# Side-chain replacements in a minibinder against ribosomal protein bS6

The target is small ribosomal subunit protein bS6 from a Chloroflexota bacterium.

Target sequence: MAQGETEYEIMVVLHPDIVGEQVDERMAHLRGTLTQHGNDVTEVIDWGRRRLAYPIKQSYEGHYLIAHYDGGADARRDELEQSLLIDEQVLRHLIVRRDH

Starting minibinder sequence: QLEKYKQAEIPAEVDPAFVQVIRAYAMYKLGIDPDTLFIVRDGDRFLLKVPADKDLSIEVDADNTATVTVTKDGKTVTVIQNLDDQ

A model of the two together, with the target as the first chain:
Amino acid sequence: MAQGETEYEIMVVLHPDIVGEQVDERMAHLRGTLTQHGNDVTEVIDWGRRRLAYPIKQSYEGHYLIAHYDGGADARRDELEQSLLIDEQVLRHLIVRRDH
Amino acid sequence: QLEKYKQAEIPAEVDPAFVQVIRAYAMYKLGIDPDTLFIVRDGDRFLLKVPADKDLSIEVDADNTATVTVTKDGKTVTVIQNLDDQ
């Protein structure tokens, strides 16, 4: 039986229409989505609204969320990514694996 | 001499949204000013360069999978992203 010990970070760029307490709702949603797909979330960070050097889906700003999580043997990265891809409020995501 | 690719020169093989998020991650994790990042052509591949003793590279293979390596002060972070899902 394999145990999860791989650490990940995910950066999610949200549409700039997400403001105020909607940010808290999106942070909870990100935690839930990660947990639903077998990950153990250690932290979710509201990194804030930032200008984009290049527009994404015609937006020149984005609201950045970051989560730190551990992936387990049952984690399904492809299902996680599909969930993010179909979400119209998510402009882009990036998953980083920590190998050290 | 390296050429800057800030807005209009992102190569067709590289999704601009992916480059933008890599720039954001470099600022978040490594403290690199994203305005100092630029894409340069290196043979058959494209690199995302930073000033001084830092490297950020993007390689795109035949299945449209990007491998991004960021090195600062001897620490390396590697990101693997399938571009077809974007």
């Amino acid at each position: 039986m394999a145990q999860g010990e791989t650490e990940y970070e995910i950066m999610v760029v949200l549409h700039p229409d997400i403001v105020g307490e909607q940010v808290d709702e999106r942070m909870a949603h990100l935690r839930g989505t990660l947990t639903q797909h077998g990950n153990d979330v250690t932290e979710v960070i509201d990194w804030g609204r930032r200008r984009l050097a290049y527009p994404i889906k015609q937006s020149y700003e984005g609201h950045y969320l970051i989560a730190h999580y551990d992936g387990g043997a049952d984690a399904r990265r492809d299902e996680l990514e599909q969930s993010l891809l179909i979400d119209e409020q998510v402009l882009r995501h990036l998953i980083v694996r920590r190998d050290h | 001499q390296l050429e800057k690719y800030k807005q209009a020169e992102i190569p067709a093989e590289v999704d601009p949204a992916f480059v933008q998020v890599i720039r954001a991650y470099a600022m978040y994790k490594l403290g690199i000013d994203p305005d100092t990042l630029f894409i340069v052509r290196d043979g058959d591949r494209f690199l995302l360069k930073v000033p001084a003793d830092k490297d950020l590279s993007i390689e795109v293979d035949a299945d449209n999978t990007a491998t991004v390596t960021v090195t600062k002060d001897g620490k390396t972070v590697t990101v693997i992203q399938n571009l077809d899902d974007q």

All structures and binding outcomes described here are computational predictions, and none comes from an experiment.

1. With V to I at position 21 and F to Y at position 46, predicted binding comes out stronger than for the starting design. In the binder's first helix, I21 keeps valine's contacts with target M11, R92 and L94 and also reaches V13 and H93. Binder position 46, in the third strand, makes no lasting contact with either side chain. The extra carbon of isoleucine is the likelier cause, although this step cannot separate the replacements. Both pass into the running best.

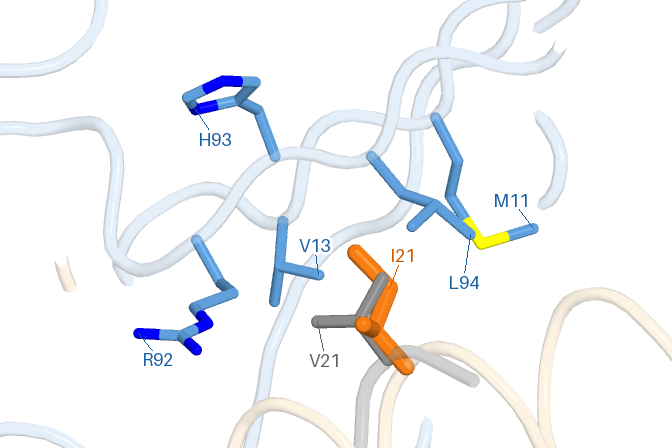
V to I at position 21 beside target M11, V13, R92, H93 and L94, with the old side chain gray, the new one orange and target residues blue. In every panel, a dashed line is a polar contact in that particular model; only those that persist from model to model count as bonds in the text.

2. Our model estimates that Y to R at position 28 greatly diminishes binding. Binder Y28, in the first helix, rests against target M11, W47 and I66 and hydrogen bonds to H68. The variant cannot be placed reliably, but a flexible, charged arginine probably suits this largely nonpolar patch poorly. The running best keeps Y28.

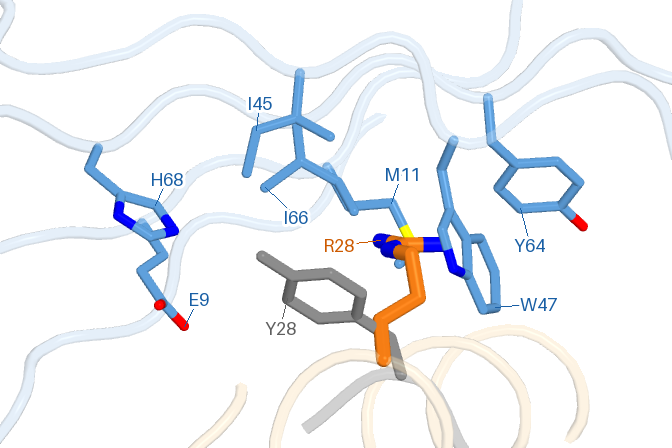
Y to R at position 28, overlaid on the earlier pose, near target M11, W47, I66 and H68.

3. Replacing P with L at position 16 and Y with H at position 25 sends predicted affinity sharply down. Both sit in the binder's first helix, where P16 touches target Y54, while Y25 hydrogen bonds to target E9 and lies against M11, L94 and V96. No dependable structure of the new complex emerges. Either replacement could be responsible, and neither is kept.

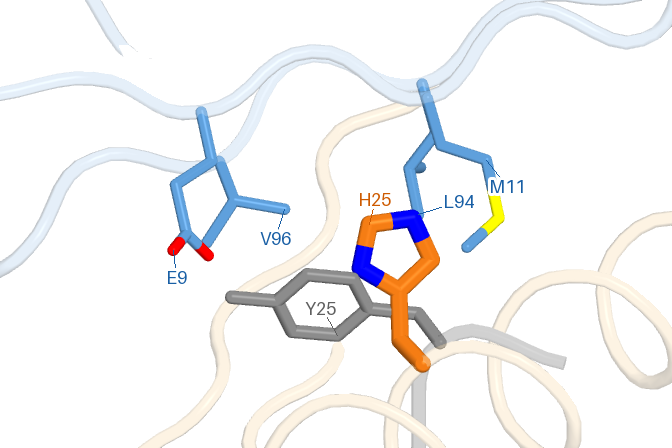
Y to H at position 25, overlaid on the earlier pose, near target E9, M11, L94 and V96.

4. Should Y to I at position 28 and K to E at position 29 be made, recognition of the target is expected to deteriorate severely. Binder K29, in the first helix, forms a salt bridge with target E9, so glutamate would set one acid against another. Isoleucine meanwhile lacks the ring and hydroxyl of binder Y28. Both explanations are inferences, as the variant's placement is uncertain, and the pair is discarded.

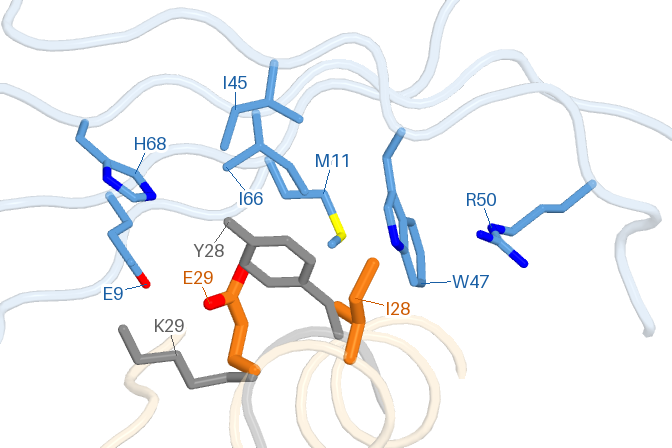
Y to I at position 28 and K to E at position 29, overlaid on the earlier pose, near target E9, M11, W47 and H68.

5. With Y to I at position 25 and Q to L at position 86, computed binding comes out far weaker than for the running best. Isoleucine cannot supply the hydrogen bond to target E9, and leucine removes a polar side chain at the binder's terminus, beside target R92. Without a trustworthy model of the complex, their effects remain unresolved. The running best stands.

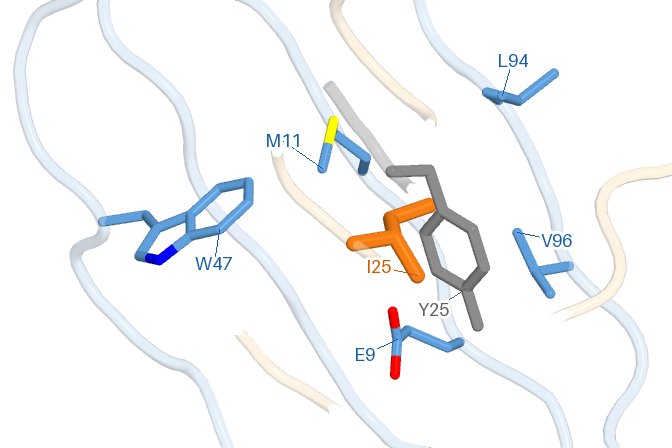
Y to I at position 25 near target E9, M11, W47, L94 and V96.

6. Our model estimates that A to W at position 17 with Y to V at position 25 greatly reduces binding. Binder A17, in the first helix, sits against target I56 and R92, where tryptophan may not fit. Valine is probably too short to cover the surface that binder Y25 spans. The new contacts cannot be established, and neither replacement is retained.

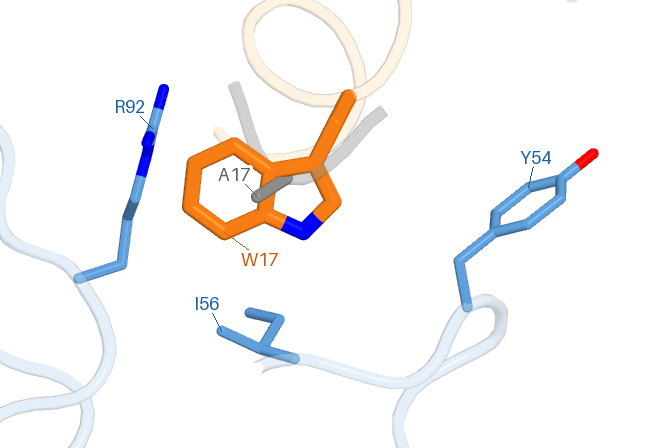
A to W at position 17, overlaid on the earlier pose, near target Y54, I56 and R92.

7. For Y to W at position 25 and Q to W at position 86, predicted affinity is down. The loss is milder than in the other steps that replace binder Y25, perhaps because a large ring preserves some packing against target M11, L94 and V96. The binding geometry is uncertain, however, and the terminal tryptophan confounds the comparison. The running best is unchanged.

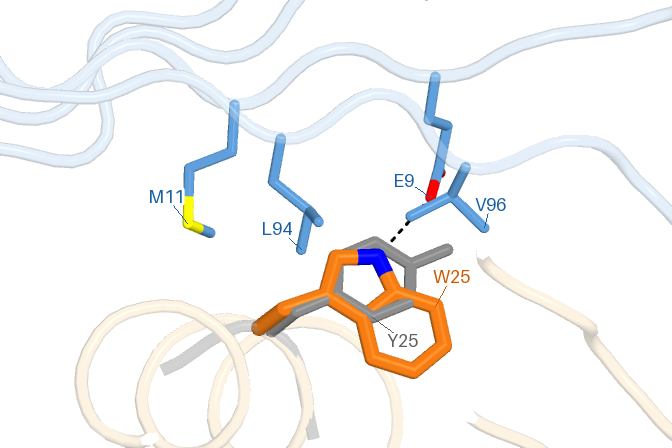
Y to W at position 25 near target E9, M11, L94 and V96.

8. Should D to M at position 85 be made, recognition is predicted to continue essentially unaltered. Binder D85, in the terminal loop, only grazes target L85, and methionine finds no persistent partner. A nonpolar side chain seems to offer little where it has nothing to rest against, and D85 stays.

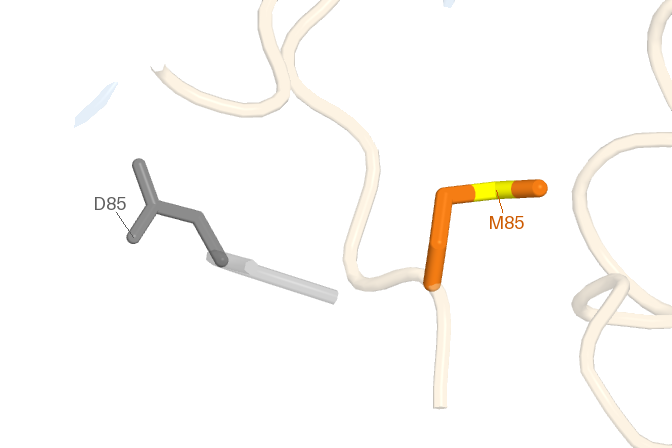
D to M at position 85, with the old binder overlaid on the new pose and no target residue near enough to draw.

9. With I to L at position 10 and Y to R at position 28, modelled binding comes out much weaker than for the running best. Binder I10 lies in a loop touching target Y54, and the variant gives no reliable picture of what leucine does there. Arginine alone is enough for a large loss in step 2, and leucine evidently does not rescue it. Both are dropped.

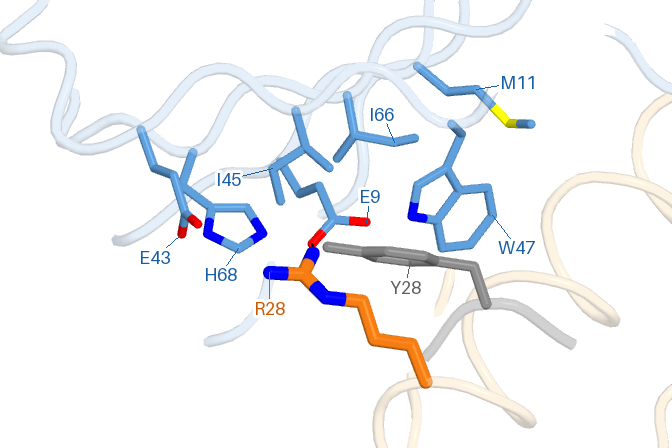
Y to R at position 28 near target M11, W47, I66 and H68.

10. Our model estimates that Y to V at position 28 sharply diminishes binding. The binder again has no well-defined position on the target. Since valine is uncharged, the charge of arginine cannot explain every loss here. Arginine, isoleucine and valine all lack a ring to lay against target W47 and a hydroxyl for target H68, which suggests that one or both features matter. Binder Y28 remains.

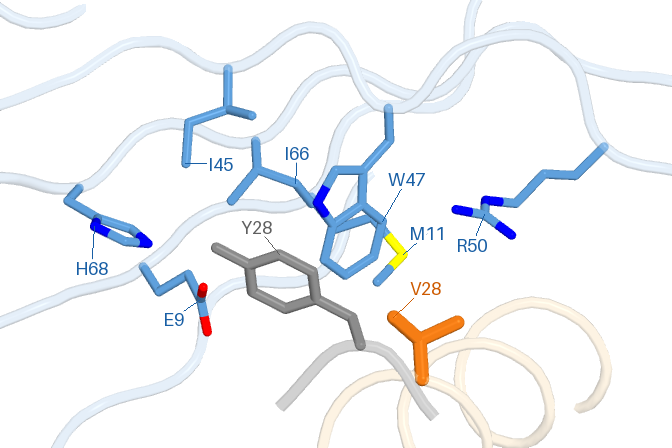
Y to V at position 28 near target M11, W47, I66 and H68.

11. Replacing A with S at position 24 moves predicted affinity up. In the binder's first helix, alanine touches target M11 and Y64. Serine stays against Y64 and adds a hydrogen bond to it, plausibly gaining a polar interaction for very little extra bulk. Binder V19 and R23 also come against target Y54, and binder Q20 against target I56. S24 joins the running best.

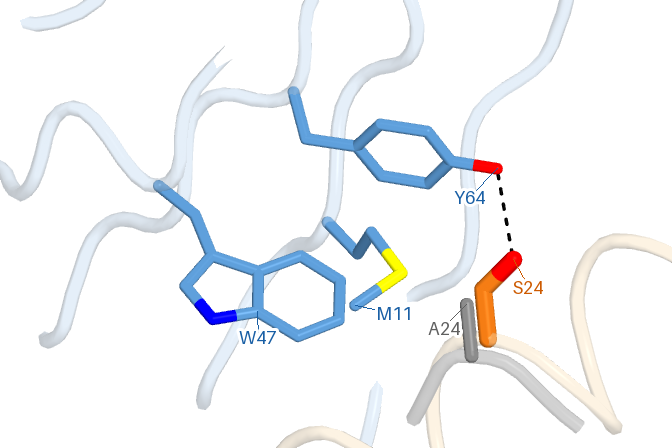
A to S at position 24 near target M11, W47 and Y64.

12. Should K to A at position 54 be made, recognition is predicted to improve. This binder loop residue has no sustained contact with the target before or after. Elsewhere, binder Q20 gains a hydrogen bond to target Y64, while binder D15 loses its salt bridge to target R92 and binder Q7 and I10 release target Y54. These mixed shifts do not explain the gain, but A54 is carried forward.

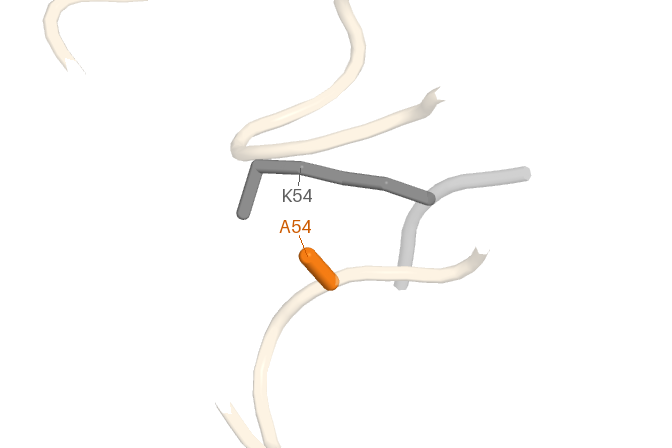
K to A at binder position 54, with no target residue near enough to draw.

13. With I to L at position 39 and Y to M at position 46, predicted binding comes out far stronger than for the running best. In the binder's second strand, I39 merely brushes target A53 and Y54, whereas L39 settles against Y54 and makes a backbone hydrogen bond to it. Binder Y46 by now touches that same tyrosine, but M46 does not. Binder Q20 and R23 also gain contact with it, so the pair seems to seat target Y54 more snugly. Both replacements are kept.

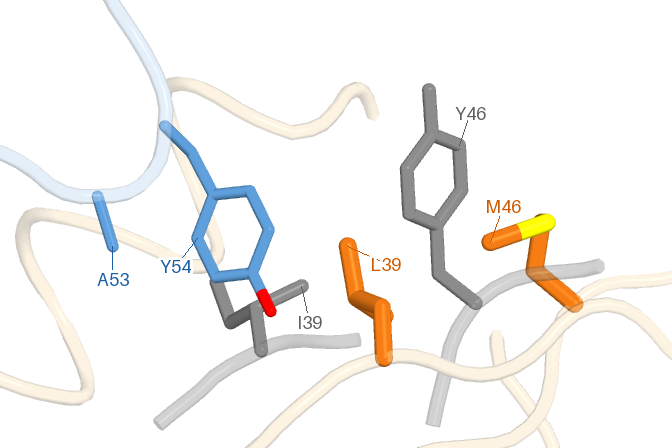
I to L at position 39 and Y to M at position 46 near target A53 and Y54.

14. Our model estimates that L to I at position 39 greatly diminishes binding. The backbone hydrogen bond to target Y54 disappears, isoleucine scarcely reaches that residue, and binder Q20 and R23 no longer pack against it. Because binder M46 is retained, this reversal isolates the value of leucine. Isoleucine branches next to the backbone, which may obstruct the close approach of the target loop. L39 stays.

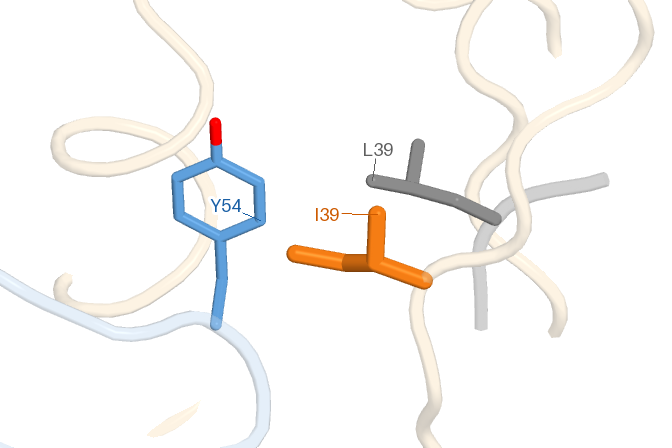
L to I at position 39 near target Y54.

15. For I to V at position 21, predicted affinity is down by a wide margin. Valine still meets target M11, R92 and L94 but falls short of V13 and H93. This single replacement supports the reading of step 1: the longer side chain probably fills the space over the target's strands more completely. The running best retains I21.

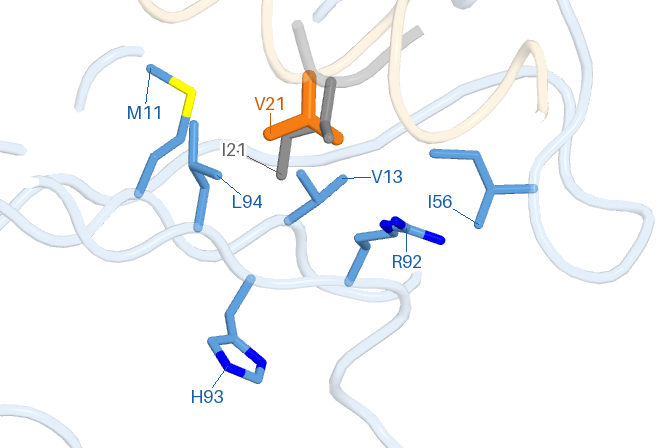
I to V at position 21 near target M11, V13, R92, H93 and L94.

16. Should K to F at position 29 be made, recognition is expected to deteriorate markedly. Phenylalanine leans on target R98 and removes the positive charge near it, but gives up the salt bridge to target E9. The backbone hydrogen bond between binder L39 and target Y54 is also lost. The salt bridge appears to be worth more than relief from the neighbouring like charge, and K29 is kept.

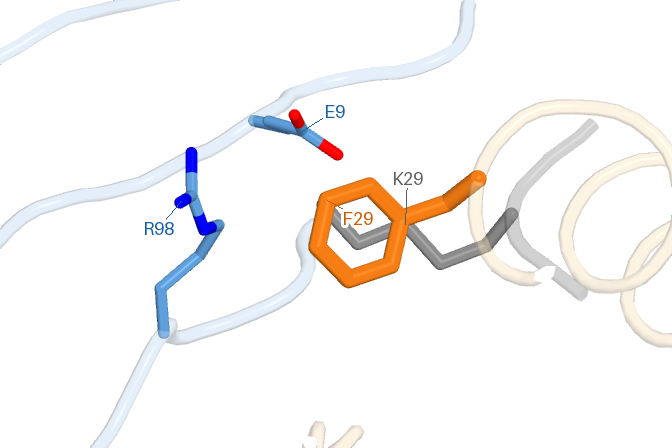
K to F at position 29 near target E9 and R98.

17. With I to V at position 21 and L to I at position 39, computed binding comes out far weaker than for the running best. Binder V21 reaches target V13 here but still misses H93, and binder I39 touches target Y54 without the backbone hydrogen bond. Each replacement is costly alone, and combining them brings no recovery. Neither is adopted.

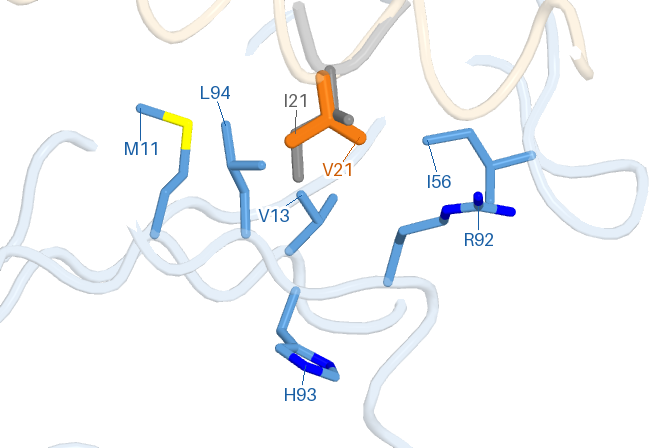
I to V at position 21 beside target M11, V13, I56, R92, H93 and L94.

18. Our model estimates that I to V at position 21 with M to Y at position 46 greatly weakens binding. Valine holds only target R92 and L94, losing M11, V13 and H93, while neither side chain at binder position 46 engages the target consistently. Valine could account for the loss by itself, so the merit of methionine over tyrosine remains open. The running best stands.

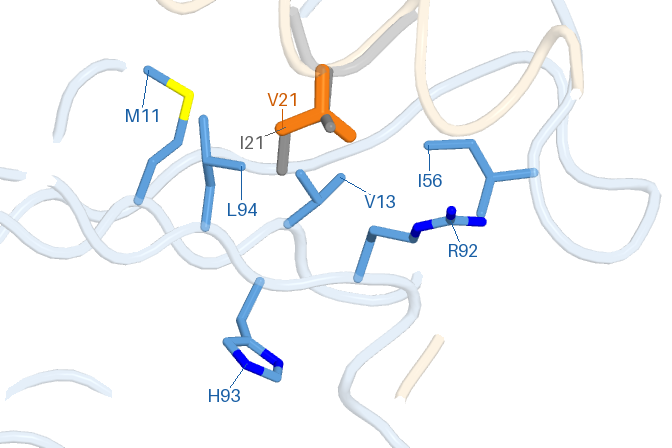
I to V at position 21 among target M11, V13, R92, H93 and L94.

19. Replacing T with I at position 65 and Q with E at position 81 leaves predicted affinity roughly flat. Binder position 65, in the fifth strand, has no stable target partner either way. In the sixth strand, binder Q81 hydrogen bonds to target E81, whereas the new glutamate only skims target R92, H93 and L94. That bond seems dispensable, although the paired replacement could mask a cost. Neither is carried forward.

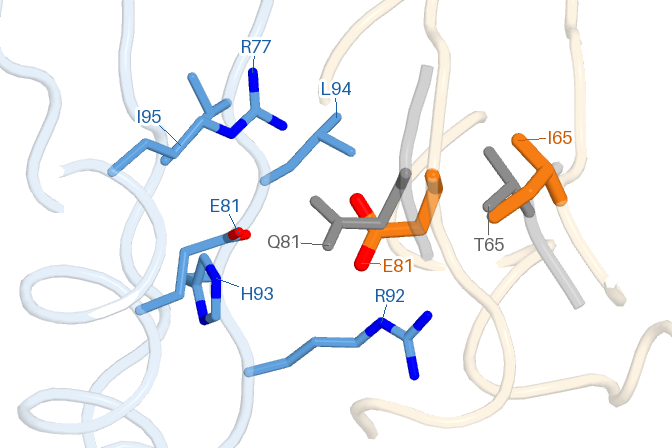
Q to E at position 81 and T to I at position 65, shown with target R77, E81, R92, H93 and L94.

The best design overall is the one reached in step 13, which is predicted to bind far more strongly than the start, with a confidently modelled interface. It carries V to I at position 21, A to S at position 24, I to L at position 39, F to M at position 46 (by way of Y) and K to A at position 54.

Final sequence: QLEKYKQAEIPAEVDPAFVQIIRSYAMYKLGIDPDTLFLVRDGDRMLLKVPADADLSIEVDADNTATVTVTKDGKTVTVIQNLDDQ

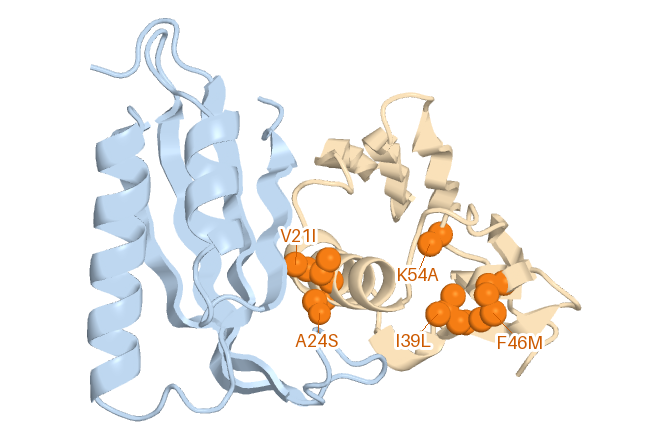
The whole final complex, with the target pale blue, the binder pale orange and side chains that differ from the start as orange spheres.

Against this target, the predictions favor a binder helix that covers the nonpolar face of the target's strands and pairs with the polar residues around it. Binder position 21 is better served by isoleucine than by the shorter valine, and position 24 by a small serine that can hydrogen bond to target Y64. Tyrosine is favored at position 28, where it meets target M11, W47, I66 and H68, and lysine at position 29, opposite target E9. Tyrosine also appears preferred at position 25, although every replacement there comes with a second change. Outside the helix, the predictions favor leucine at position 39, with its backbone hydrogen bond to target Y54, and alanine over lysine at binder position 54, for reasons the contacts leave unclear.

The replacements to avoid are those that remove either helix tyrosine, shorten position 21, take the positive charge from position 29 or put isoleucine at position 39. Those tried at binder positions 65, 81 and 85 make little difference to predicted binding.